The target is the THUMP domain of ribosomal RNA large subunit methyltransferase K/L from Photobacterium profundum.

Target: TAYRCCLWTRISSRIIQVLSEFTVRDDMDLYLGAAAINWTEYFSNATRIVVDFNGTNREIRNSQYGAMKVKDAIVDRFTKADLRRPNIDREQPDLRIHMRLSGEKGVLGLDM

The binder is a 78-residue miniprotein, and this is the first parent: HPYLLTIEIYASKGYISDGIELAKLLVEKYGNRSLSITIIAGESKKDGPWYQIDFEDDPNDYEFKSLKEAKEFIKKLQ

This is the structural model for those sequences.
Amino acid sequence: TAYRCCLWTRISSRIIQVLSEFTVRDDMDLYLGAAAINWTEYFSNATRIVVDFNGTNREIRNSQYGAMKVKDAIVDRFTKADLRRPNIDREQPDLRIHMRLSGEKGVLGLDM
Amino acid sequence: HPYLLTIEIYASKGYISDGIELAKLLVEKYGNRSLSITIIAGESKKDGPWYQIDFEDDPNDYEFKSLKEAKEFIKKLQ
Repeated sequence: TAYRCCLWTRISSRIIQVLSEFTVRDDMDLYLGAAAINWTEYFSNATRIVVDFNGTNREIRNSQYGAMKVKDAIVDRFTKADLRRPNIDREQPDLRIHMRLSGEKGVLGLDM
Repeated sequence: HPYLLTIEIYASKGYISDGIELAKLLVEKYGNRSLSITIIAGESKKDGPWYQIDFEDDPNDYEFKSLKEAKEFIKKLQ
């Protein structure tokens, strides 16, 4: 069966287009780093987005909180540009925004 | 236990195709292995083009200043 063929070789790949790398010592660093990206250059407010946040550090101890801070920065970019905010859709997003936090190193990009 | 090769590519704009090229070579070498590999392809502020290959559980740093060097490294792997 097809299932048995897949079990002999299985390859999983993920491509993250890196938009920015920045230092994250606290939630203000996180917000400001994310807000420095001109999000409207990458997608419109019609795009359904989700923020995946991977990792924690000494000050950002909850990844869901981290995801919320990144999402807030994205939304603020749209509203400051006088645009409707993009919809958040965790089940059927058009675009996944990926944040990886390792110690004080933050990498923020688009999951392609 | 199935064979599972996991490859994550972190690439700057303009370096995505380079990351994919490296990933394809790693698939040829390790497609039937159970391991995780991270590829970094982008621009270093200090050094220009910069490529890294990170194998899970291998503490060594494998860094290259050109795609050619990174490809040659992969071809020599066992």

Every structure and every outcome that follows is computed; none of it has been measured at the bench.

Our first candidate carries Y10F, in the binder's first strand. It is a poorer predicted binder than the parent, so Y10 stays. In the parent, that tyrosine packs against the target's I16, V18, H98 and R100, and it also hydrogen-bonds to R100. Phenylalanine keeps the ring but has no hydroxyl, so the loss of that hydrogen bond is a likely reason for the drop. The candidate's predicted pose is too uncertain for us to read its new contacts.

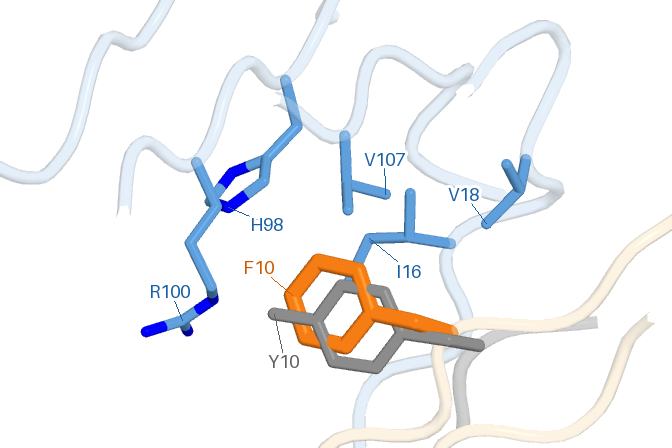
Y10F in close-up, with the old side chain in gray, the new one in orange and the target's I16, V18, H98, R100 and V107 in blue. Only one of the repeated predictions is pictured each time, with dashes for its possible hydrogen bonds; the text goes by what most predictions agree on, which may be fewer bonds.

Next comes a pair, L4F/I16L. L4 sits in the loop just before the first strand, and I16 is in the first helix. Together the edits are expected to reduce affinity, and the parent is kept. Before the change, the binder's L4 packs on the target's R10, while its I16 packs on the target's Q17 and M112. Leucine has the same number of carbons as isoleucine but branches differently, so a small mismatch in shape is possible there. Still, the pose is not reliable and the edits arrive together, so we can't say which one does the harm.

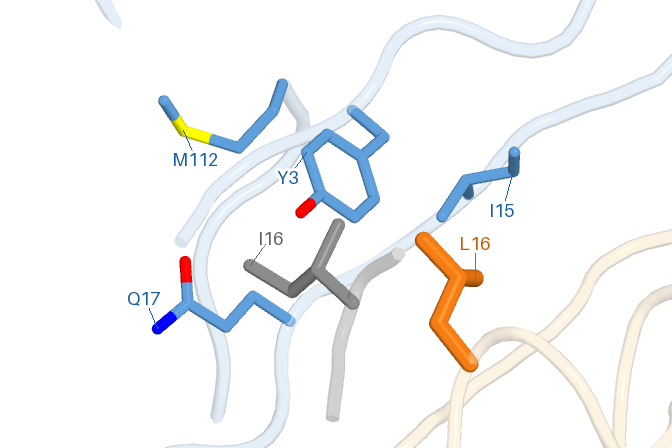
I16L in close-up, with the target's Y3, I15, Q17 and M112.

Back in the first strand, we try I9F. Predicted affinity is lower, and I9 remains in the parent. The isoleucine side chain packs on the target's I15, while the backbone at this position hydrogen-bonds with R14 and I16 of the target, strand against strand. Phenylalanine is much bulkier, and the space beside I15 may not suit it. That is only an inference, because the prediction settles on no clear placement for the new ring.

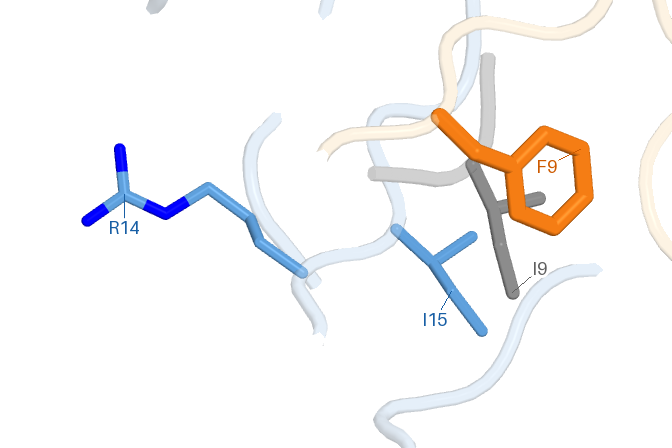
I9F in close-up, with the target's R14 and I15.

The next candidate is L5F/G42M. Position 5 is in the first strand and position 42 is in the second. This is a far better predicted binder, and it becomes the parent. F5 keeps the backbone hydrogen bonds with the target's R10 and S12, and its ring now packs on I11. At position 42, glycine had no steady contact with the target, whereas methionine packs on E21. Elsewhere, the binder's I7 gains packing on S13, T38 gains packing on R100, and D54 forms a salt bridge with R100. Some contacts go the other way: E8 no longer packs on the target's R14, the binder's I16 leaves Q17, and V27 leaves I11. Both edits add side-chain surface that can be buried, which may be the source of the gain, but nothing here divides the credit between them.

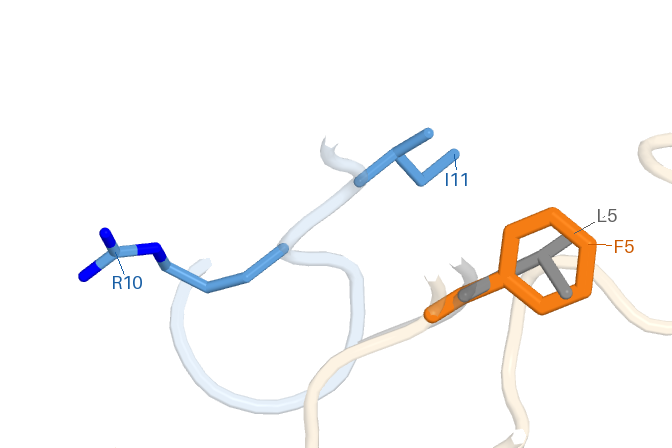
L5F in close-up, with the old binder laid onto the new pose and the target's R10 and I11 drawn.

Now E8Q, again in the first strand. Predicted affinity is essentially unchanged, and the edit isn't carried forward. E8 makes a salt bridge with the target's R14 and packs on I16. Glutamine has no charge, so the salt bridge goes, but the packing on I16 stays. Meanwhile the binder's M42 picks up V18, and its E63 forms a salt bridge with K105. Those gains may offset the loss.

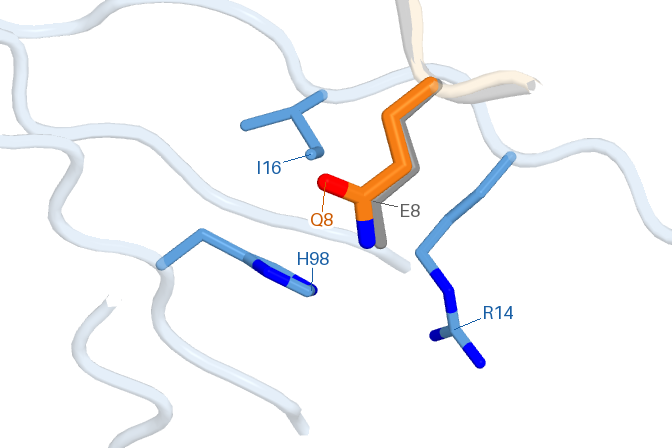
E8Q in close-up, with the target's R14, I16 and H98.

Two residues back along the same strand, we have T6L. This is a far poorer predicted binder, and T6 is retained. The threonine makes only slight contact with the target's S12, and the leucine packs on that serine more fully. The binder's E8 also gains packing on R14, and Y10 gains V107. So the contact picture improves while the prediction falls sharply. A greasy side chain against a polar serine is a weak match, but that hardly accounts for so large a drop, and the contacts don't explain it.

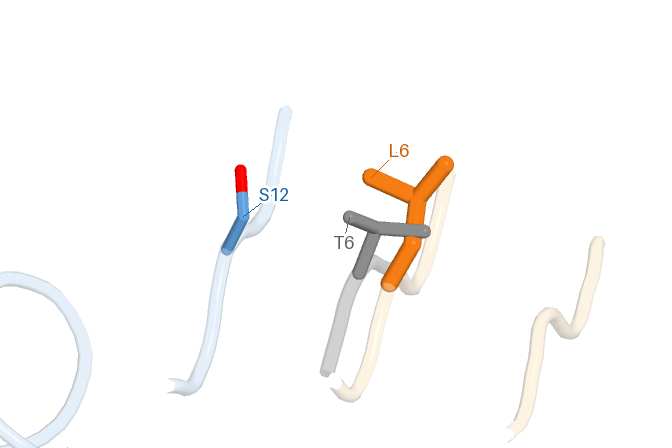
T6L in close-up, with the target's S12.

The next pair is L4W/S44N, one edit in the loop before the first strand and one in the loop after the second. The candidate is expected to reduce affinity by a wide margin, and the parent stands. W4 still packs on the target's R10, just as L4 did. S44 had a hydrogen bond to the target's E21, and N44 has no steady contact at all. New contacts do appear, with E8 packing on R14 and Y10 reaching H98 and V107, but they don't rescue the design. Losing the polar partner for E21 is a plausible cause, though the tryptophan could share the blame.

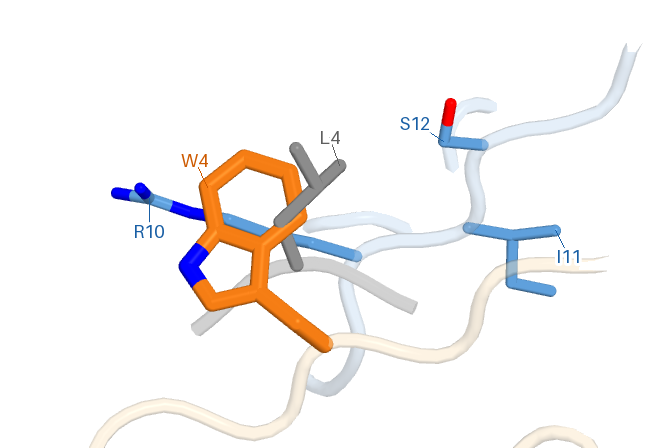
L4W in close-up, with the target's R10, I11 and S12.

Staying at the start of the chain, the next candidate is L4G/F5L, which puts leucine back at position 5. It is a better predicted binder, and it becomes the parent. G4 has little left to offer the target's R10. L5 keeps its backbone hydrogen bonds with R10 and S12 but gives up the ring's packing on I11. In return, the binder's V27 packs on I11, E8 packs on R14, and M42 packs on V18, while I7 loses S13. Perhaps the smaller leucine leaves room for V27 to reach I11. Either edit, or both, could be behind the gain.

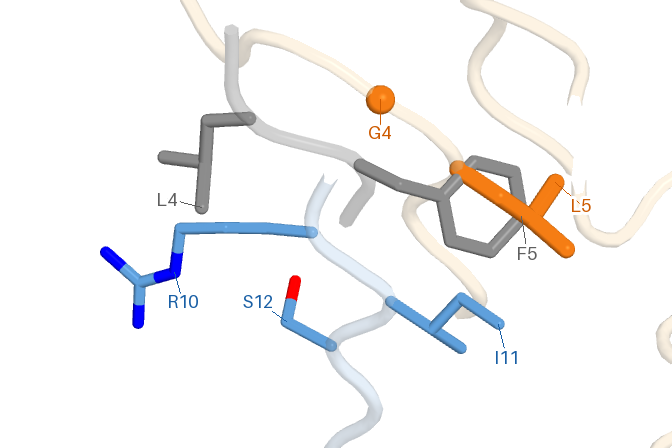
L4G and F5L in close-up, with the target's R10, I11 and S12.

A single edit follows: A11V, near the end of the first strand. Predicted affinity is higher, and V11 goes into the parent. The backbone hydrogen bonds with the target's I16 and V18 are the same before and after, and the only listed change is a loss, as E8 stops packing on R14. The contacts therefore don't show where the gain comes from. One possibility is that valine, branched close to the backbone, favors the extended shape of a strand more than alanine does.

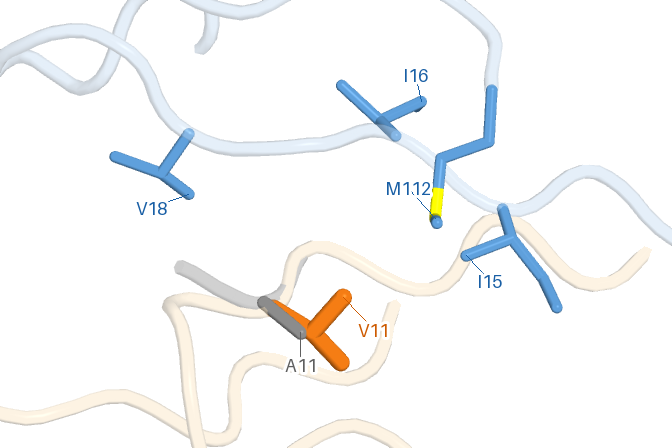
A11V in close-up, with the target's I15, I16, V18 and M112.

At that same position we then meet V11K, joined by S44H in the loop after the second strand. The pair makes a poorer predicted binder, so V11 and S44 stay. Yet the contacts multiply. K11 keeps the backbone hydrogen bonds, packs on the target's I15, Q17 and M112, and hydrogen-bonds to Q17. H44 keeps the hydrogen bond to E21 and packs on both E21 and K105. E8 regains R14, this time with a salt bridge as well. The binder's I16 gains I15 as its I20 loses it. Lysine's charge sits awkwardly beside the greasy I15 and M112, which may cost more than the contacts return, but the histidine can't be ruled out.

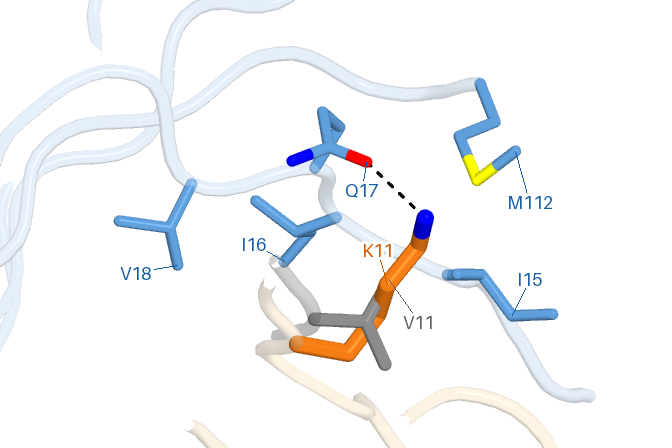
V11K in close-up, with the target's I15, I16, Q17, V18 and M112.

Position 44 comes up again in R33M/S44A, with both edits in loops. This candidate's predicted affinity is far lower, and the parent doesn't change. R33 has no steady contact with the target, while S44 holds its hydrogen bond to E21. Alanine's side chain can't form a hydrogen bond, so that lost link is the likelier problem. The resulting pose is too unsure to confirm it, and R33M remains a possible contributor.

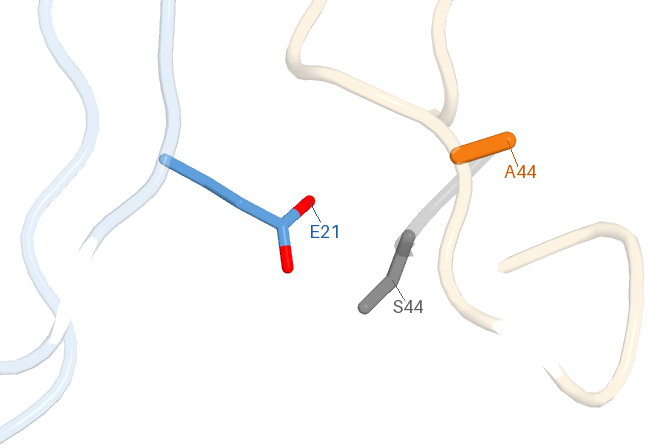
S44A in close-up, with the variant laid onto the earlier design's pose and the target's E21 drawn.

Next is I9V/D61P, one edit in the first strand and the other in a distant loop. It is a better predicted binder, and both edits are carried forward. V9 does everything I9 did: it keeps the backbone hydrogen bonds with the target's R14 and I16 and the packing on I15. D61 had only a glancing contact with S102, and P61 has none. Around them, polar contacts reshuffle. The binder's D47 forms a salt bridge with K105 and Q52 hydrogen-bonds to R100, while E63 loses its salt bridge with K105, T38 its hydrogen bond to R100, and I20 its packing on I15. The smaller valine evidently still fills enough space against I15, but the source of the gain is unresolved.

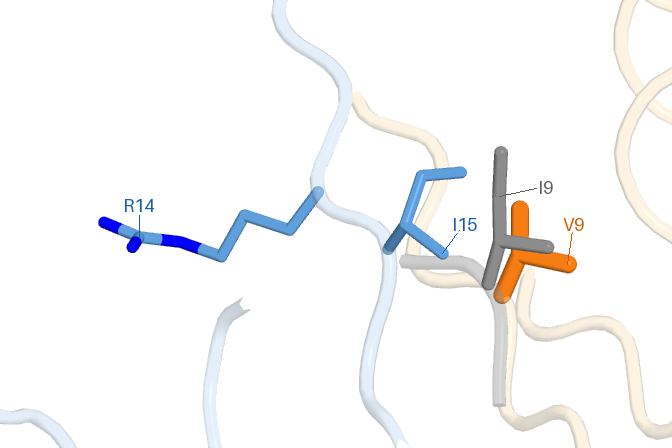
I9V in close-up, with the target's R14 and I15.

Y3F, in the loop at the start of the chain, is next. It leaves predicted affinity about where it was, and the parent keeps its tyrosine. Y3 only grazes the target's W8 and R10, and F3 only grazes L7 and R10. With no steady partner for the tyrosine's hydroxyl, removing it would be expected to matter little.

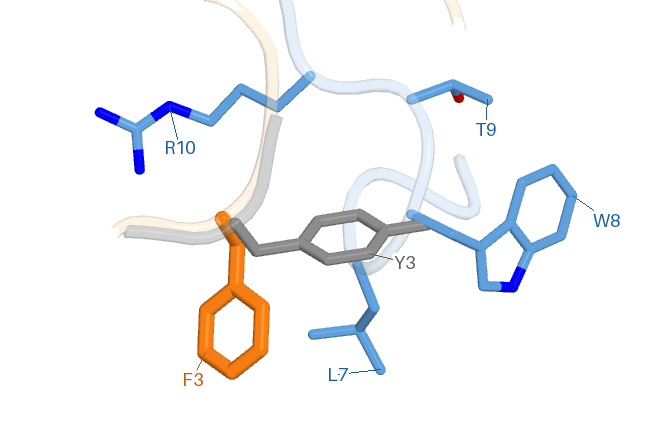
Y3F in close-up, with the target's L7, W8, T9 and R10.

Then we have M42K/D54N, in the second and third strands. This is a far poorer predicted binder, and neither edit is kept. M42 packs on the target's V18, E21 and V107, and D54 both packs on R100 and forms a salt bridge with it. Asparagine is neutral and can't replace that salt bridge, which offers one reason for the fall. The lysine may be just as much to blame, and the pose isn't dependable enough to tell.

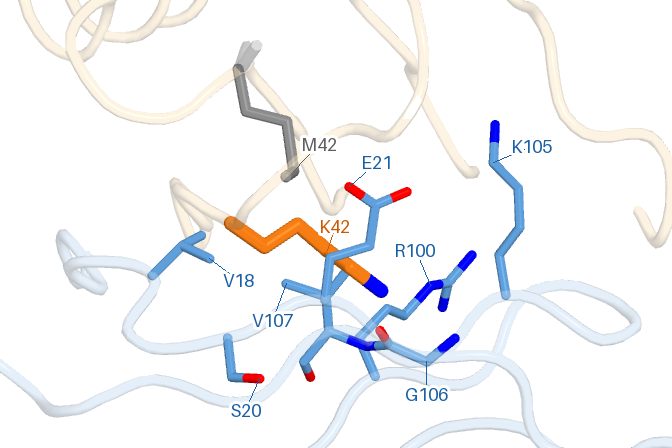
M42K in close-up, with the variant laid onto the earlier design's pose and the target's V18, S20, E21, R100, K105, G106 and V107 drawn.

E8Q returns, now paired with S12D in the loop after the first strand. The pair is expected to reduce affinity, and the parent holds. Both E8 and Q8 pack on the target's I16, so little changes there. The binder's S12 lightly touches Q17 and V18, D12 lightly touches V18 alone, and Y10 loses its packing on V18. Since E8Q alone was neutral in an earlier parent, suspicion leans toward S12D, whose new charge lies near a greasy valine. That remains an inference, because S12D is never tried alone.

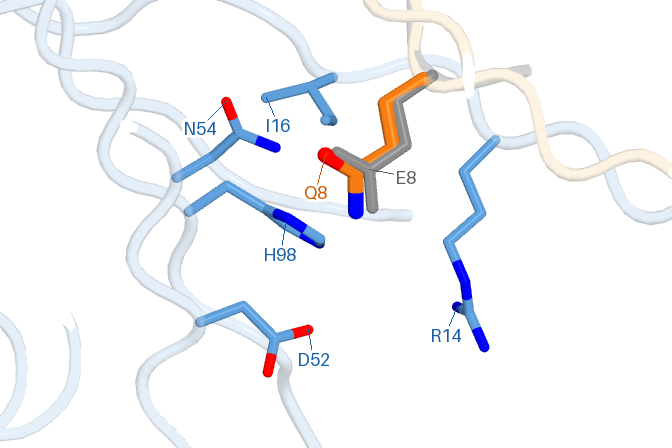
E8Q in close-up, with the target's R14, I16, D52, N54 and H98.

The next candidate has E43P, in the second strand. Predicted affinity is far lower, and E43 stays. The glutamate itself barely meets the target's E21, and the proline doesn't meet the target at all. The larger losses are next door: S44's hydrogen bond to E21, the one from K45's backbone to E21, and Q52's to S102. Proline has no backbone NH and fits poorly within a strand, so it may disturb the neighbors that do the work.

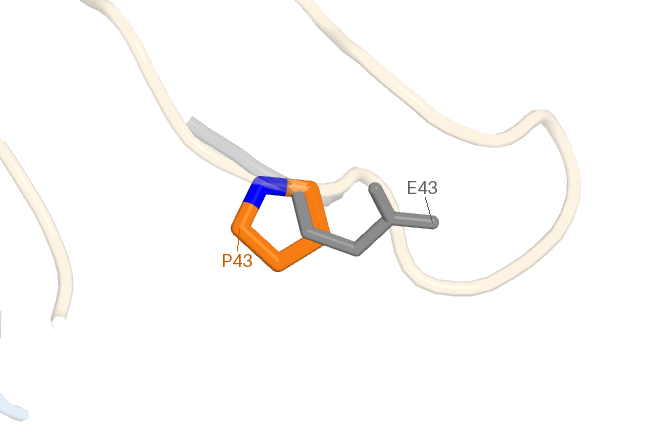
E43P in close-up, where no target residue is close enough to be drawn.

That leaves the parent from I9V/D61P as the best design overall: HPYGLTIEVYVSKGYISDGIELAKLLVEKYGNRSLSITIIAMESKKDGPWYQIDFEDDPNPYEFKSLKEAKEFIKKLQ

Compared with the starting sequence, it carries L4G, I9V, A11V, G42M and D61P, and it is a far better predicted binder.

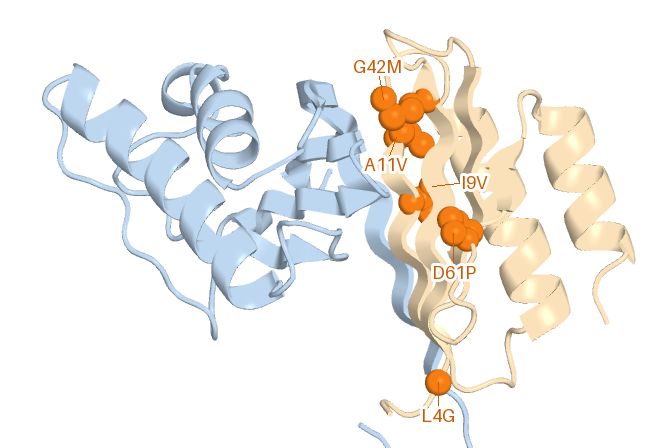
The whole final complex, with the target in pale blue, the binder in pale orange and the side chains that differ from the start as orange spheres.

So what does this target want? The predictions favor a binder whose first strand pairs with the target's edge. The backbones of L5, I7, V9 and V11 hydrogen-bond along R10, S12, R14, I16 and V18.

Along that strand, compact side chains do well. Position 9 takes isoleucine or valine against I15, but not phenylalanine. Position 11 favors valine over alanine, and lysine there appears only in a poorer pair. Position 10 wants tyrosine, packed among I16, V18, H98, R100 and V107. Position 6 wants threonine, not leucine. Position 8 tolerates glutamate or glutamine.

On the second and third strands, methionine at 42 covers V18, E21 and V107, though it arrived alongside another edit. Serine at 44 hydrogen-bonds to E21, and every pair that replaced it did worse. Around the target's basic R100 and K105, the acids D54 and D47 form salt bridges, and W50 packs on K105 and V107.

What should you avoid? The predictions speak clearly against proline at 43. They also argue, less certainly, against placing charge beside the greasy patches and against removing the polar partners of E21 and R100. And don't simply count contacts: T6L and V11K/S44H both gained some, and both were predicted to bind less well.